# A nanobody against a bacterial helix-turn-helix transcriptional regulator

The target is a bacterial helix-turn-helix transcriptional regulator: MPATKSAYAQLEDVVGCKWSVSVLCAVAAGINRPGALERHIKGISTKVLSERLRKLTAFGLLAKHVFTELPPRTEYALTPNGLKLVSIIEQIKLLEGEIRSSETEMAALAARPQRQSTP

The starting binder is a nanobody of 124 residues: QVQLVESGGSLVQPGGSLRLSCAASGRTFSDFVMGWFRQAPGKEREFVAAISLLGLITNYADSAKGRFTLSRDNTKNTVYLQMNSLKPDDTAVYYCAASRNPSLKLTPESADYWGQGTQVTVSS

The predicted pose of the binder on its target:
Amino acid sequence: MPATKSAYAQLEDVVGCKWSVSVLCAVAAGINRPGALERHIKGISTKVLSERLRKLTAFGLLAKHVFTELPPRTEYALTPNGLKLVSIIEQIKLLEGEIRSSETEMAALAARPQRQSTP
Amino acid sequence: QVQLVESGGSLVQPGGSLRLSCAASGRTFSDFVMGWFRQAPGKEREFVAAISLLGLITNYADSAKGRFTLSRDNTKNTVYLQMNSLKPDDTAVYYCAASRNPSLKLTPESADYWGQGTQVTVSS
């Protein structure tokens, strides 16, 4: 990521990228290996996943752990900043749910037959 | 299709503790807000607690705040309700619920799936 962007601008880029959000949320859910992430995140390509993992790690939202096995095993974890951002993302999703509920209530109220005031 | 099975309900003395579990079958557990309701004899089913998809945010009924802790483990498809400082008024059948609506203001109408319930009795 460009070193001249503010942290806020970089956070905007992450939150506005569905693949970055999907990766962060999947890691928060305990899905921490690249192969498992690829299977879990519908429609993501291997190339896109690798790019997002690298960028999120470089920004300090993920930590990469490489274990010396044959073949080598790689796992990702949320950093403290990554955990905070996922919590914020969860609050945005909860707000989306509240907005939908309000729209449904308003639509139902608008569709109600108007009760005639006292005849 | 999701199936929810509660366990851990028992008889406990006032002031005691109990941990309820709710095991979910199905592949999309992390897509659900999970929650607990309870129903005492002769009363309507009431909200106890709800937890966000990833377990980072919780909502508790006033009667549960400070005494109950809701958590989830998405790798085990399980939700846990740790109940401390139990009171006779906590006696009820406890139901696990799941909703695809990402709102912690879970209602009986918004819940998509229900468990069969587990009995908690708090009595000396």

The site is mostly helical. Target residues L83 to S101 present a mix of hydrophobic and charged side chains, and target C25 to I31 and H40 lie alongside. The nanobody's CDR2 loop sits around target E90, CDR3 lies near target L94 and G97, and CDR1 just reaches target H40.

Numbering runs sequentially along each chain, not by an antibody scheme, and residues belong to the binder unless marked as the target's. Every structure and outcome here is a computer prediction, not a measurement. Each variant is made from, and compared with, the best design so far, which we call the baseline.

## CDR2 against the target's helices

L54 rests against target C25, A29 and E90, and its backbone hydrogen-bonds to that glutamate. Suppose L54I were introduced: what would happen to binding? It is predicted to weaken. The variant has no reliable placement on the target. Isoleucine is the same size as leucine, so shape may matter here, though there are no contacts to show how.

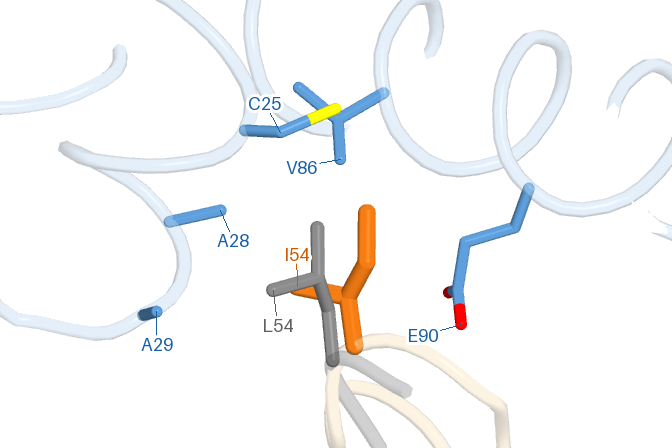
L54I beside target C25, A29 and E90, with the old side chain gray, the new one orange and target residues blue. In every panel, a dashed line is a polar contact in that particular model; the text goes by what most predictions agree on, which may be fewer bonds.

I57 lies across target E90, Q91 and L94. Had the binder carried I57L, would it hold on more firmly? No, less firmly, by prediction. Its position on the target becomes uncertain. Moving the branch one carbon outward may spoil the fit against the helix, even though the side chain stays hydrophobic.

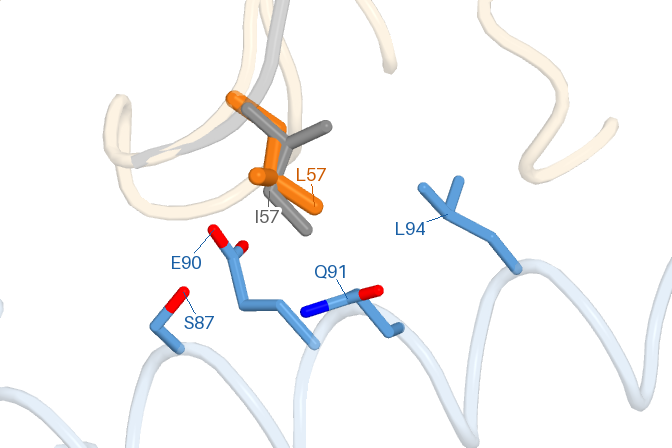
I57L with target E90, Q91 and L94.

## CDR3 and the loops beside it

N101 in CDR3 only grazes target G97 and S101. Is N101Y good or bad for binding? Bad, the prediction says. No dependable complex emerges, so we can only infer that an aromatic ring is hard to house this close to the helix.

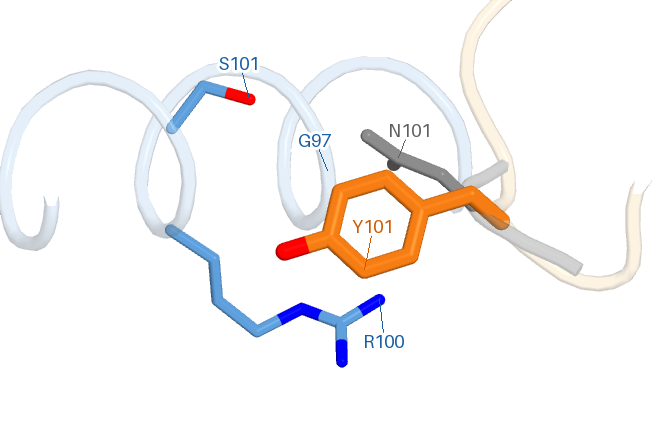
N101Y near target G97, R100 and S101.

I57 covers target E90, Q91 and L94, while S103 brushes target L94 and E98. Is the I57K/S103H variant predicted to be the better binder? No, it is predicted worse, and how it would dock is unclear. Lysine might look attractive near a glutamate, but it also puts a charge where a hydrophobic side chain was packed. Either change could be responsible.

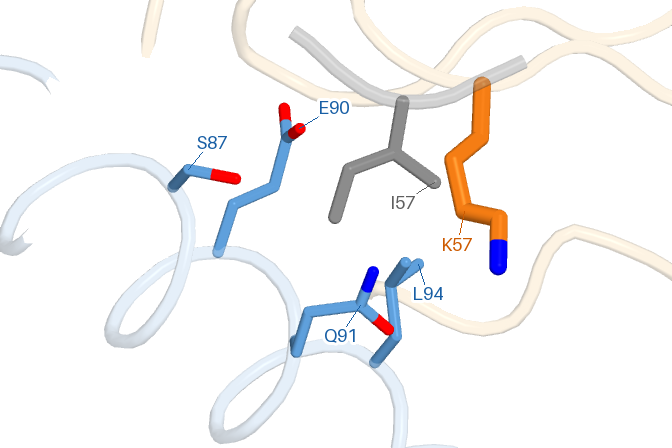
I57K with target E90, Q91 and L94.

S30 in CDR1 hardly reaches target H40, and P102 rests on target G97. Does S30D/P102T give better affinity than the baseline has? Yes, far better predicted affinity, and both changes enter the baseline.

D30 hydrogen-bonds to target H40. T102 hydrogen-bonds to the backbone of target K93 and G97 and leans on that lysine, while N101 settles against target G97. Threonine offers a hydroxyl and a backbone NH, both absent in proline, which plausibly suit an exposed stretch of target backbone. Aspartate reaches farther than serine and is a natural partner for histidine. Because the changes arrive together, the gain belongs to the pair.

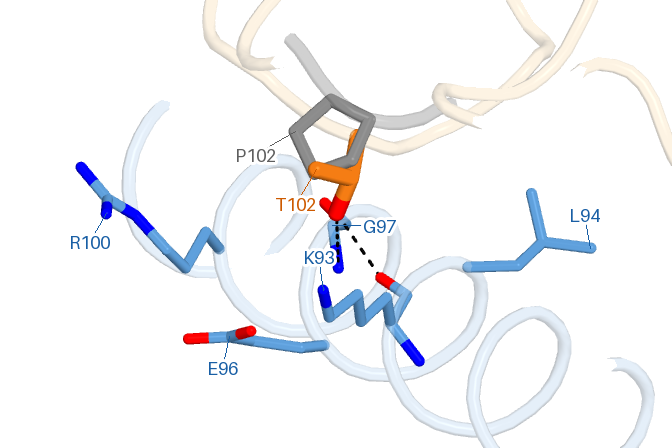
P102T with target K93, L94 and G97.

## CDR2 and the CDR1 edge

In this baseline, L54 touches target C25 and E90 and keeps its backbone bond to the latter. Suppose we introduce L54F: what happens to binding? It would probably weaken, according to the prediction. F54 makes the same contacts as leucine, and in CDR3, S103 gains a hydrogen bond and K105 a salt bridge to target E98. The contacts do not explain the loss, a reminder that added interactions need not make a better design.

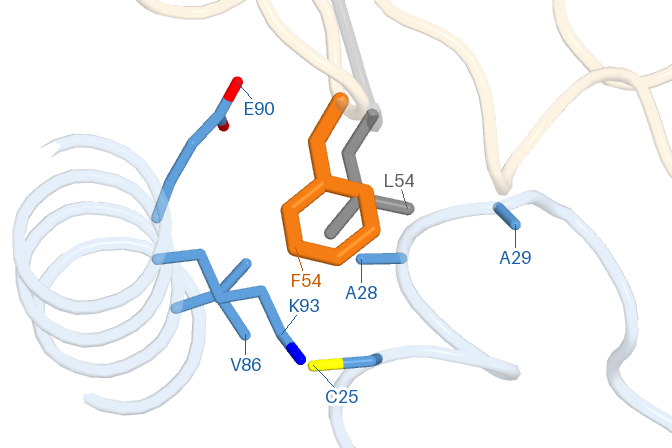
L54F among target C25, A28, V86 and E90.

D30 hydrogen-bonds to target H40, and L53 bonds to target E90 through its backbone. With D30M/L53R, would the binder grip more firmly? No, the modelled grip is less firm. M30 trades the histidine bond for contact with target A29, and R53 keeps the backbone bond without adding a salt bridge. Packing is also lost between L56 and target E90, and between N101 and target G97, which suggests that the pair loosens the seating of both CDR2 and CDR3.

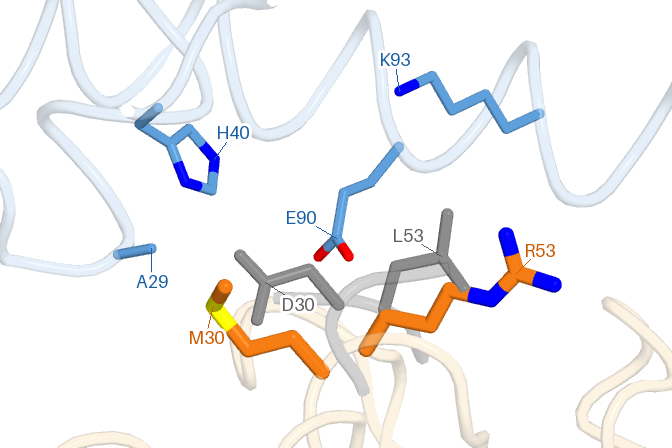
D30M/L53R with target A29, H40, E90 and K93.

L56 nestles against target V86, S87 and E90, with a backbone bond to the glutamate, and S103 now rests on target G97. Good or bad for binding: L56M/S103P? Very bad, as computed. The variant finds no convincing way to sit on the target. Flexible methionine may pack less snugly, or proline may distort CDR3, and this variant cannot separate the two.

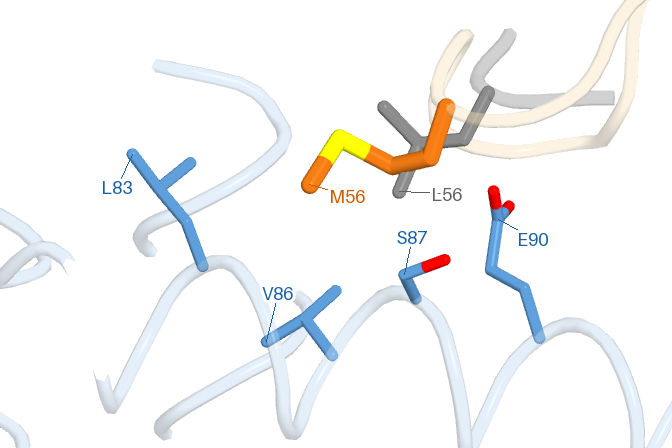
L56M with target L83, V86, S87 and E90.

Consider D30 and its hydrogen bond to target H40 again. Is the D30N variant predicted to be the better binder? No, it is predicted comparable, and the baseline keeps aspartate. N30 makes no lasting contact with the target, while K105 gains a salt bridge to target E98. The histidine bond therefore seems dispensable, although the new salt bridge may be masking its loss.

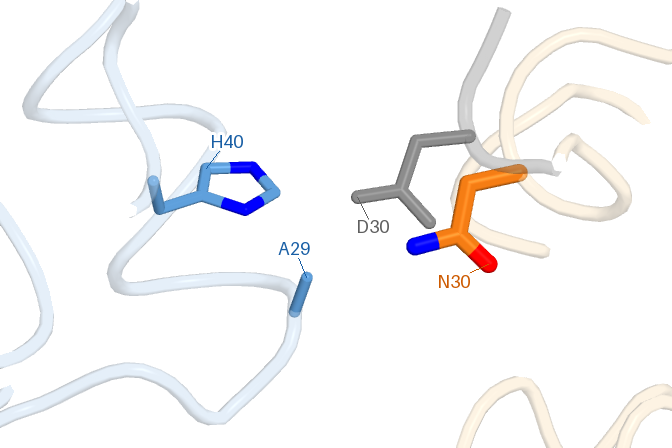
D30N near target A29 and H40.

While D30 meets target H40, I57 lies against target E90 and Q91. Does D30F/I57G improve on the baseline's affinity? No, the expected affinity is far poorer, and no trustworthy arrangement of the complex appears. Glycine removes a packing side chain and makes CDR2 more flexible, while phenylalanine puts bulk where a small polar group sat. Both could contribute.

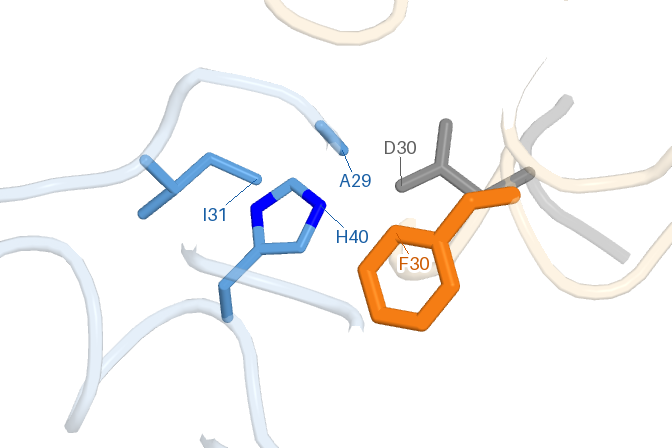
D30F near target A29, I31 and H40.

## CDR3 at the helix backbone

T102 hydrogen-bonds to the backbone of target K93 and G97 and packs against the lysine. Suppose T102Y were introduced: how would binding respond? It is predicted to weaken greatly. Y102 merely skims target K93, L94, E96 and G97, and the backbone bonds are gone. N101 also comes off target G97, though S103 gains a hydrogen bond to target E98. Tyrosine has a hydroxyl too, but at the far end of a ring it is probably misplaced for the same job.

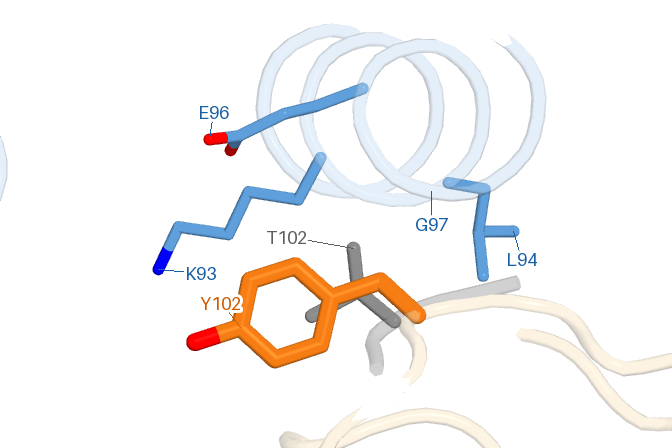
T102Y with target K93, L94, E96 and G97.

## The CDR2 turn around target E90

L54 still lies against target C25 and E90, its backbone bonded to the glutamate. Had the change been L54V, would the binder hold the target more firmly? Yes, more firmly in the prediction, and V54 joins D30 and T102 in the baseline.

Valine keeps those contacts and adds target A28 and V86. The G55 backbone now bonds to target E90, framework N74 meets target A29, and D30 packs against target H40. How can a smaller side chain touch more? It probably lets the loop settle closer to the target, a reading that fits the poorer predictions for the larger phenylalanine and, on the starting design, isoleucine.

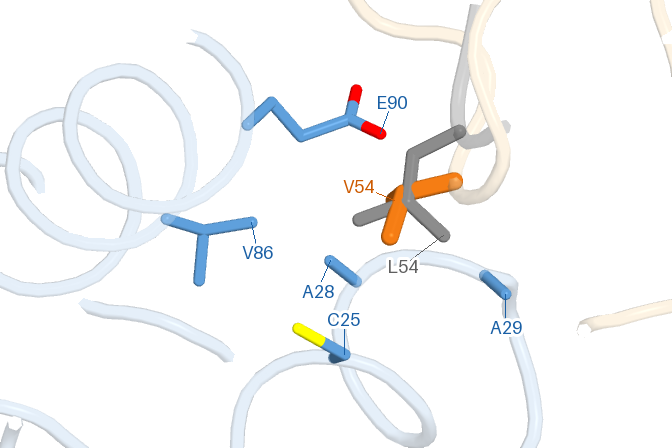
L54V among target C25, A28, V86 and E90.

L53 engages target E90 only through its backbone. Is L53N, then, good or bad for binding? It is predicted to be bad. The nanobody docks differently, with N53 only glancing off target S87 and E90. Leucine may help shape or position the loop, so a backbone contact does not mean the side chain is free to vary.

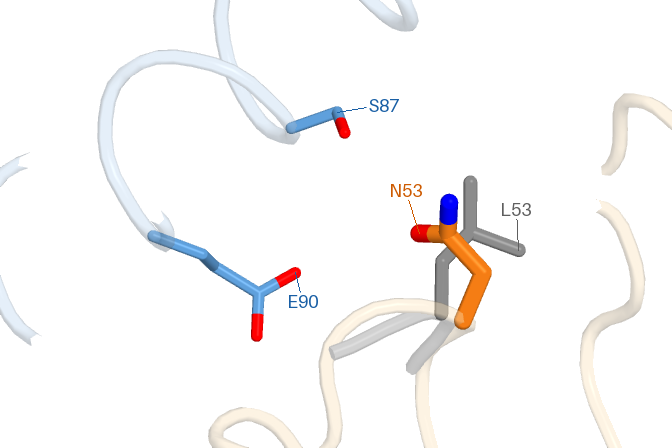
L53N near target S87 and E90, with the old binder laid onto the new pose.

I57 spans target E90, Q91 and L94, and T102 bonds to the backbone of target K93 and G97. Is I57Y/T102S predicted to bind better? No, far worse. Y57 keeps isoleucine's contacts and adds hydrogen bonds to target Q91 and the backbone of target S87, and L53 reaches target K93. But S102 loses threonine's hydrogen bonds, N101 loses its bond to target G97, and L56 leaves target L83. The ring may displace the binder, or serine may lack the methyl that steadies threonine; neither change is tested alone.

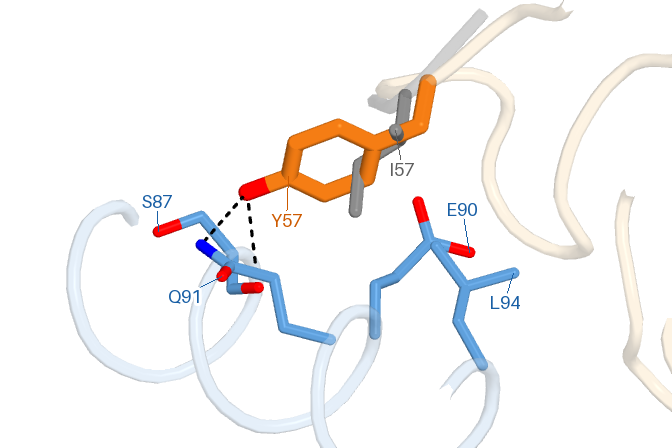
I57Y with target S87, E90, Q91 and L94.

L56 now covers target L83, V86 and S87, and its backbone bonds to target E90. Does L56S give better affinity than the baseline? No, the computed affinity is far poorer. Serine keeps the backbone bond and adds its own hydrogen bond to target E90, but leaves the hydrophobic patch uncovered. V54 loses target A28 and V86, and D30 no longer packs against target H40. An extra polar bond appears to be poor payment for leucine's packing.

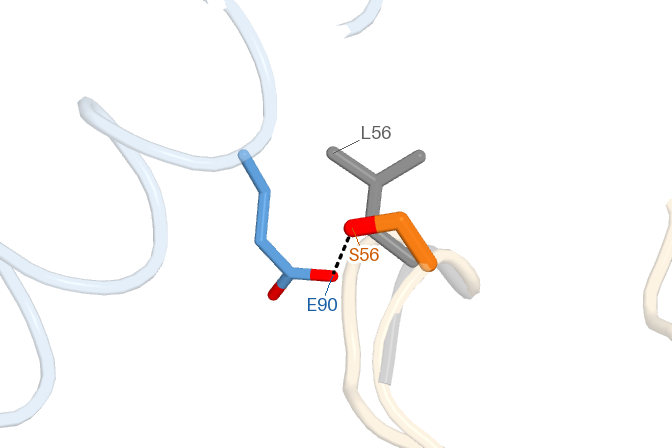
L56S beside target E90, with the old binder superimposed on the new pose.

G55 contributes a backbone hydrogen bond to target E90. Suppose G55W were made: what would become of binding? It is expected to weaken sharply. The variant cannot be placed on the target with any confidence. Glycine needs little room and permits tight turns, so tryptophan probably crowds the target or strains the loop.

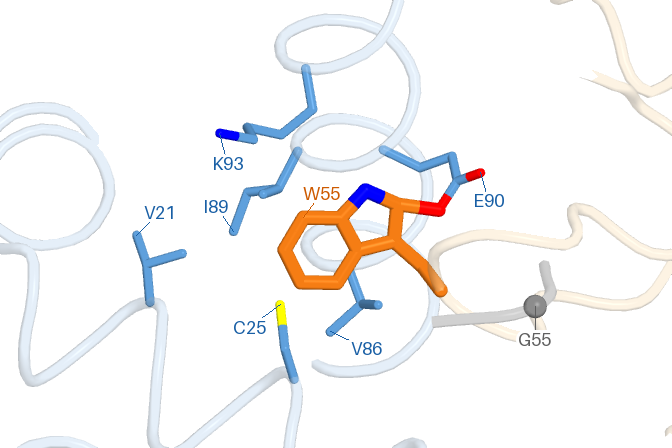
G55W among target V21, C25, V86, I89 and E90.

## Across the site, from CDR3 to CDR2

K105 lies against target E98 and forms a salt bridge with it. Had the binder carried K105R, would it hold on more firmly? No, far less firmly, as modelled. R105 hydrogen-bonds instead to the backbone of target G30, in another part of the site. N101 loses its hold on target G97, and L56 swaps packing against target L83 for target E90. This suggests that the binder has shifted, and that keeping the positive charge is not enough to keep the geometry.

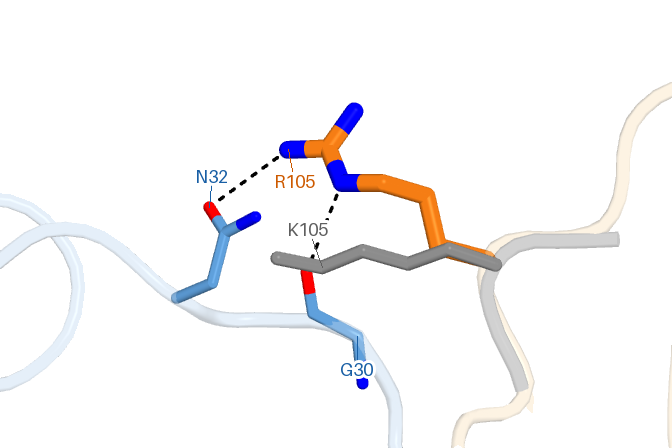
K105R near target G30 and N32, with the old binder laid onto the new pose.

V54 fits among target C25, A28, V86 and E90, and I57 lies along target E90, Q91 and L94. Good or bad for binding: V54Y/I57P? Very bad, by prediction, with no credible docked structure. A ring at 54 runs against that position's apparent preference for a small side chain, and proline may bend the loop, but their shares of the loss are unknown.

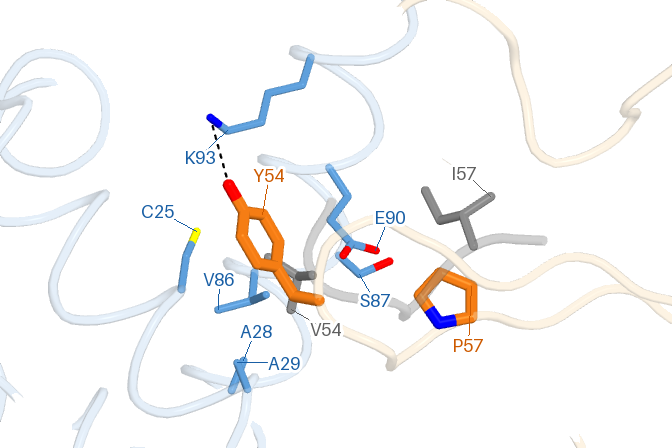
V54Y/I57P with target C25, A28, V86, S87 and E90.

## The whole interface

The best design carries S30D/L54V/P102T and is predicted to bind far better than the start, with a confidently modelled interface.

Its sequence is: QVQLVESGGSLVQPGGSLRLSCAASGRTFDDFVMGWFRQAPGKEREFVAAISLVGLITNYADSAKGRFTLSRDNTKNTVYLQMNSLKPDDTAVYYCAASRNTSLKLTPESADYWGQGTQVTVSS

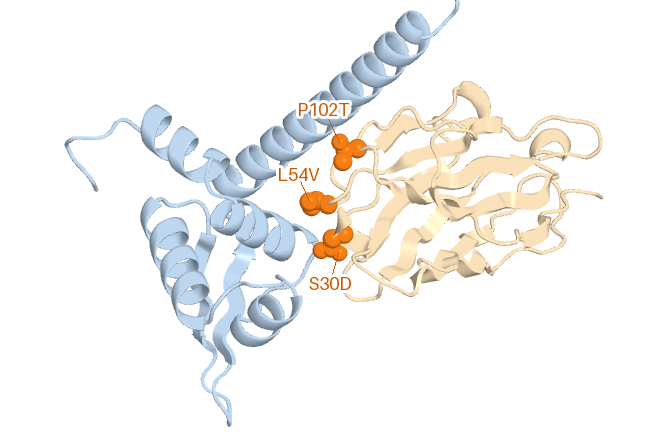
The final complex, with the target pale blue, the binder pale orange and the S30D/L54V/P102T side chains as orange spheres.

So what does this target want from a binder? The predictions favor a CDR2 loop wrapped around target E90, with hydrogen bonds from S52 and the backbone of residues 53 to 56. They favor leucine at 53, a compact valine at 54 against target C25, A28 and V86, and glycine at 55. Leucine at 56 covers target L83 and V86, and isoleucine at 57 lies along target Q91 and L94.

In CDR3, they favor threonine at 102, bonded to the backbone of target K93 and G97, with asparagine beside it at 101 and lysine at 105 paired with target E98. L104 rests on target L94 but is never varied. In CDR1, position 30 does about equally well with aspartate or asparagine.

The predictions argue against aromatic rings at 54, 55, 101 and 102, and against small polar replacements for the leucines at 53 and 56. They also urge care with seemingly conservative changes such as I57L and K105R, because on this surface a side chain's exact shape appears to count as much as its chemical class.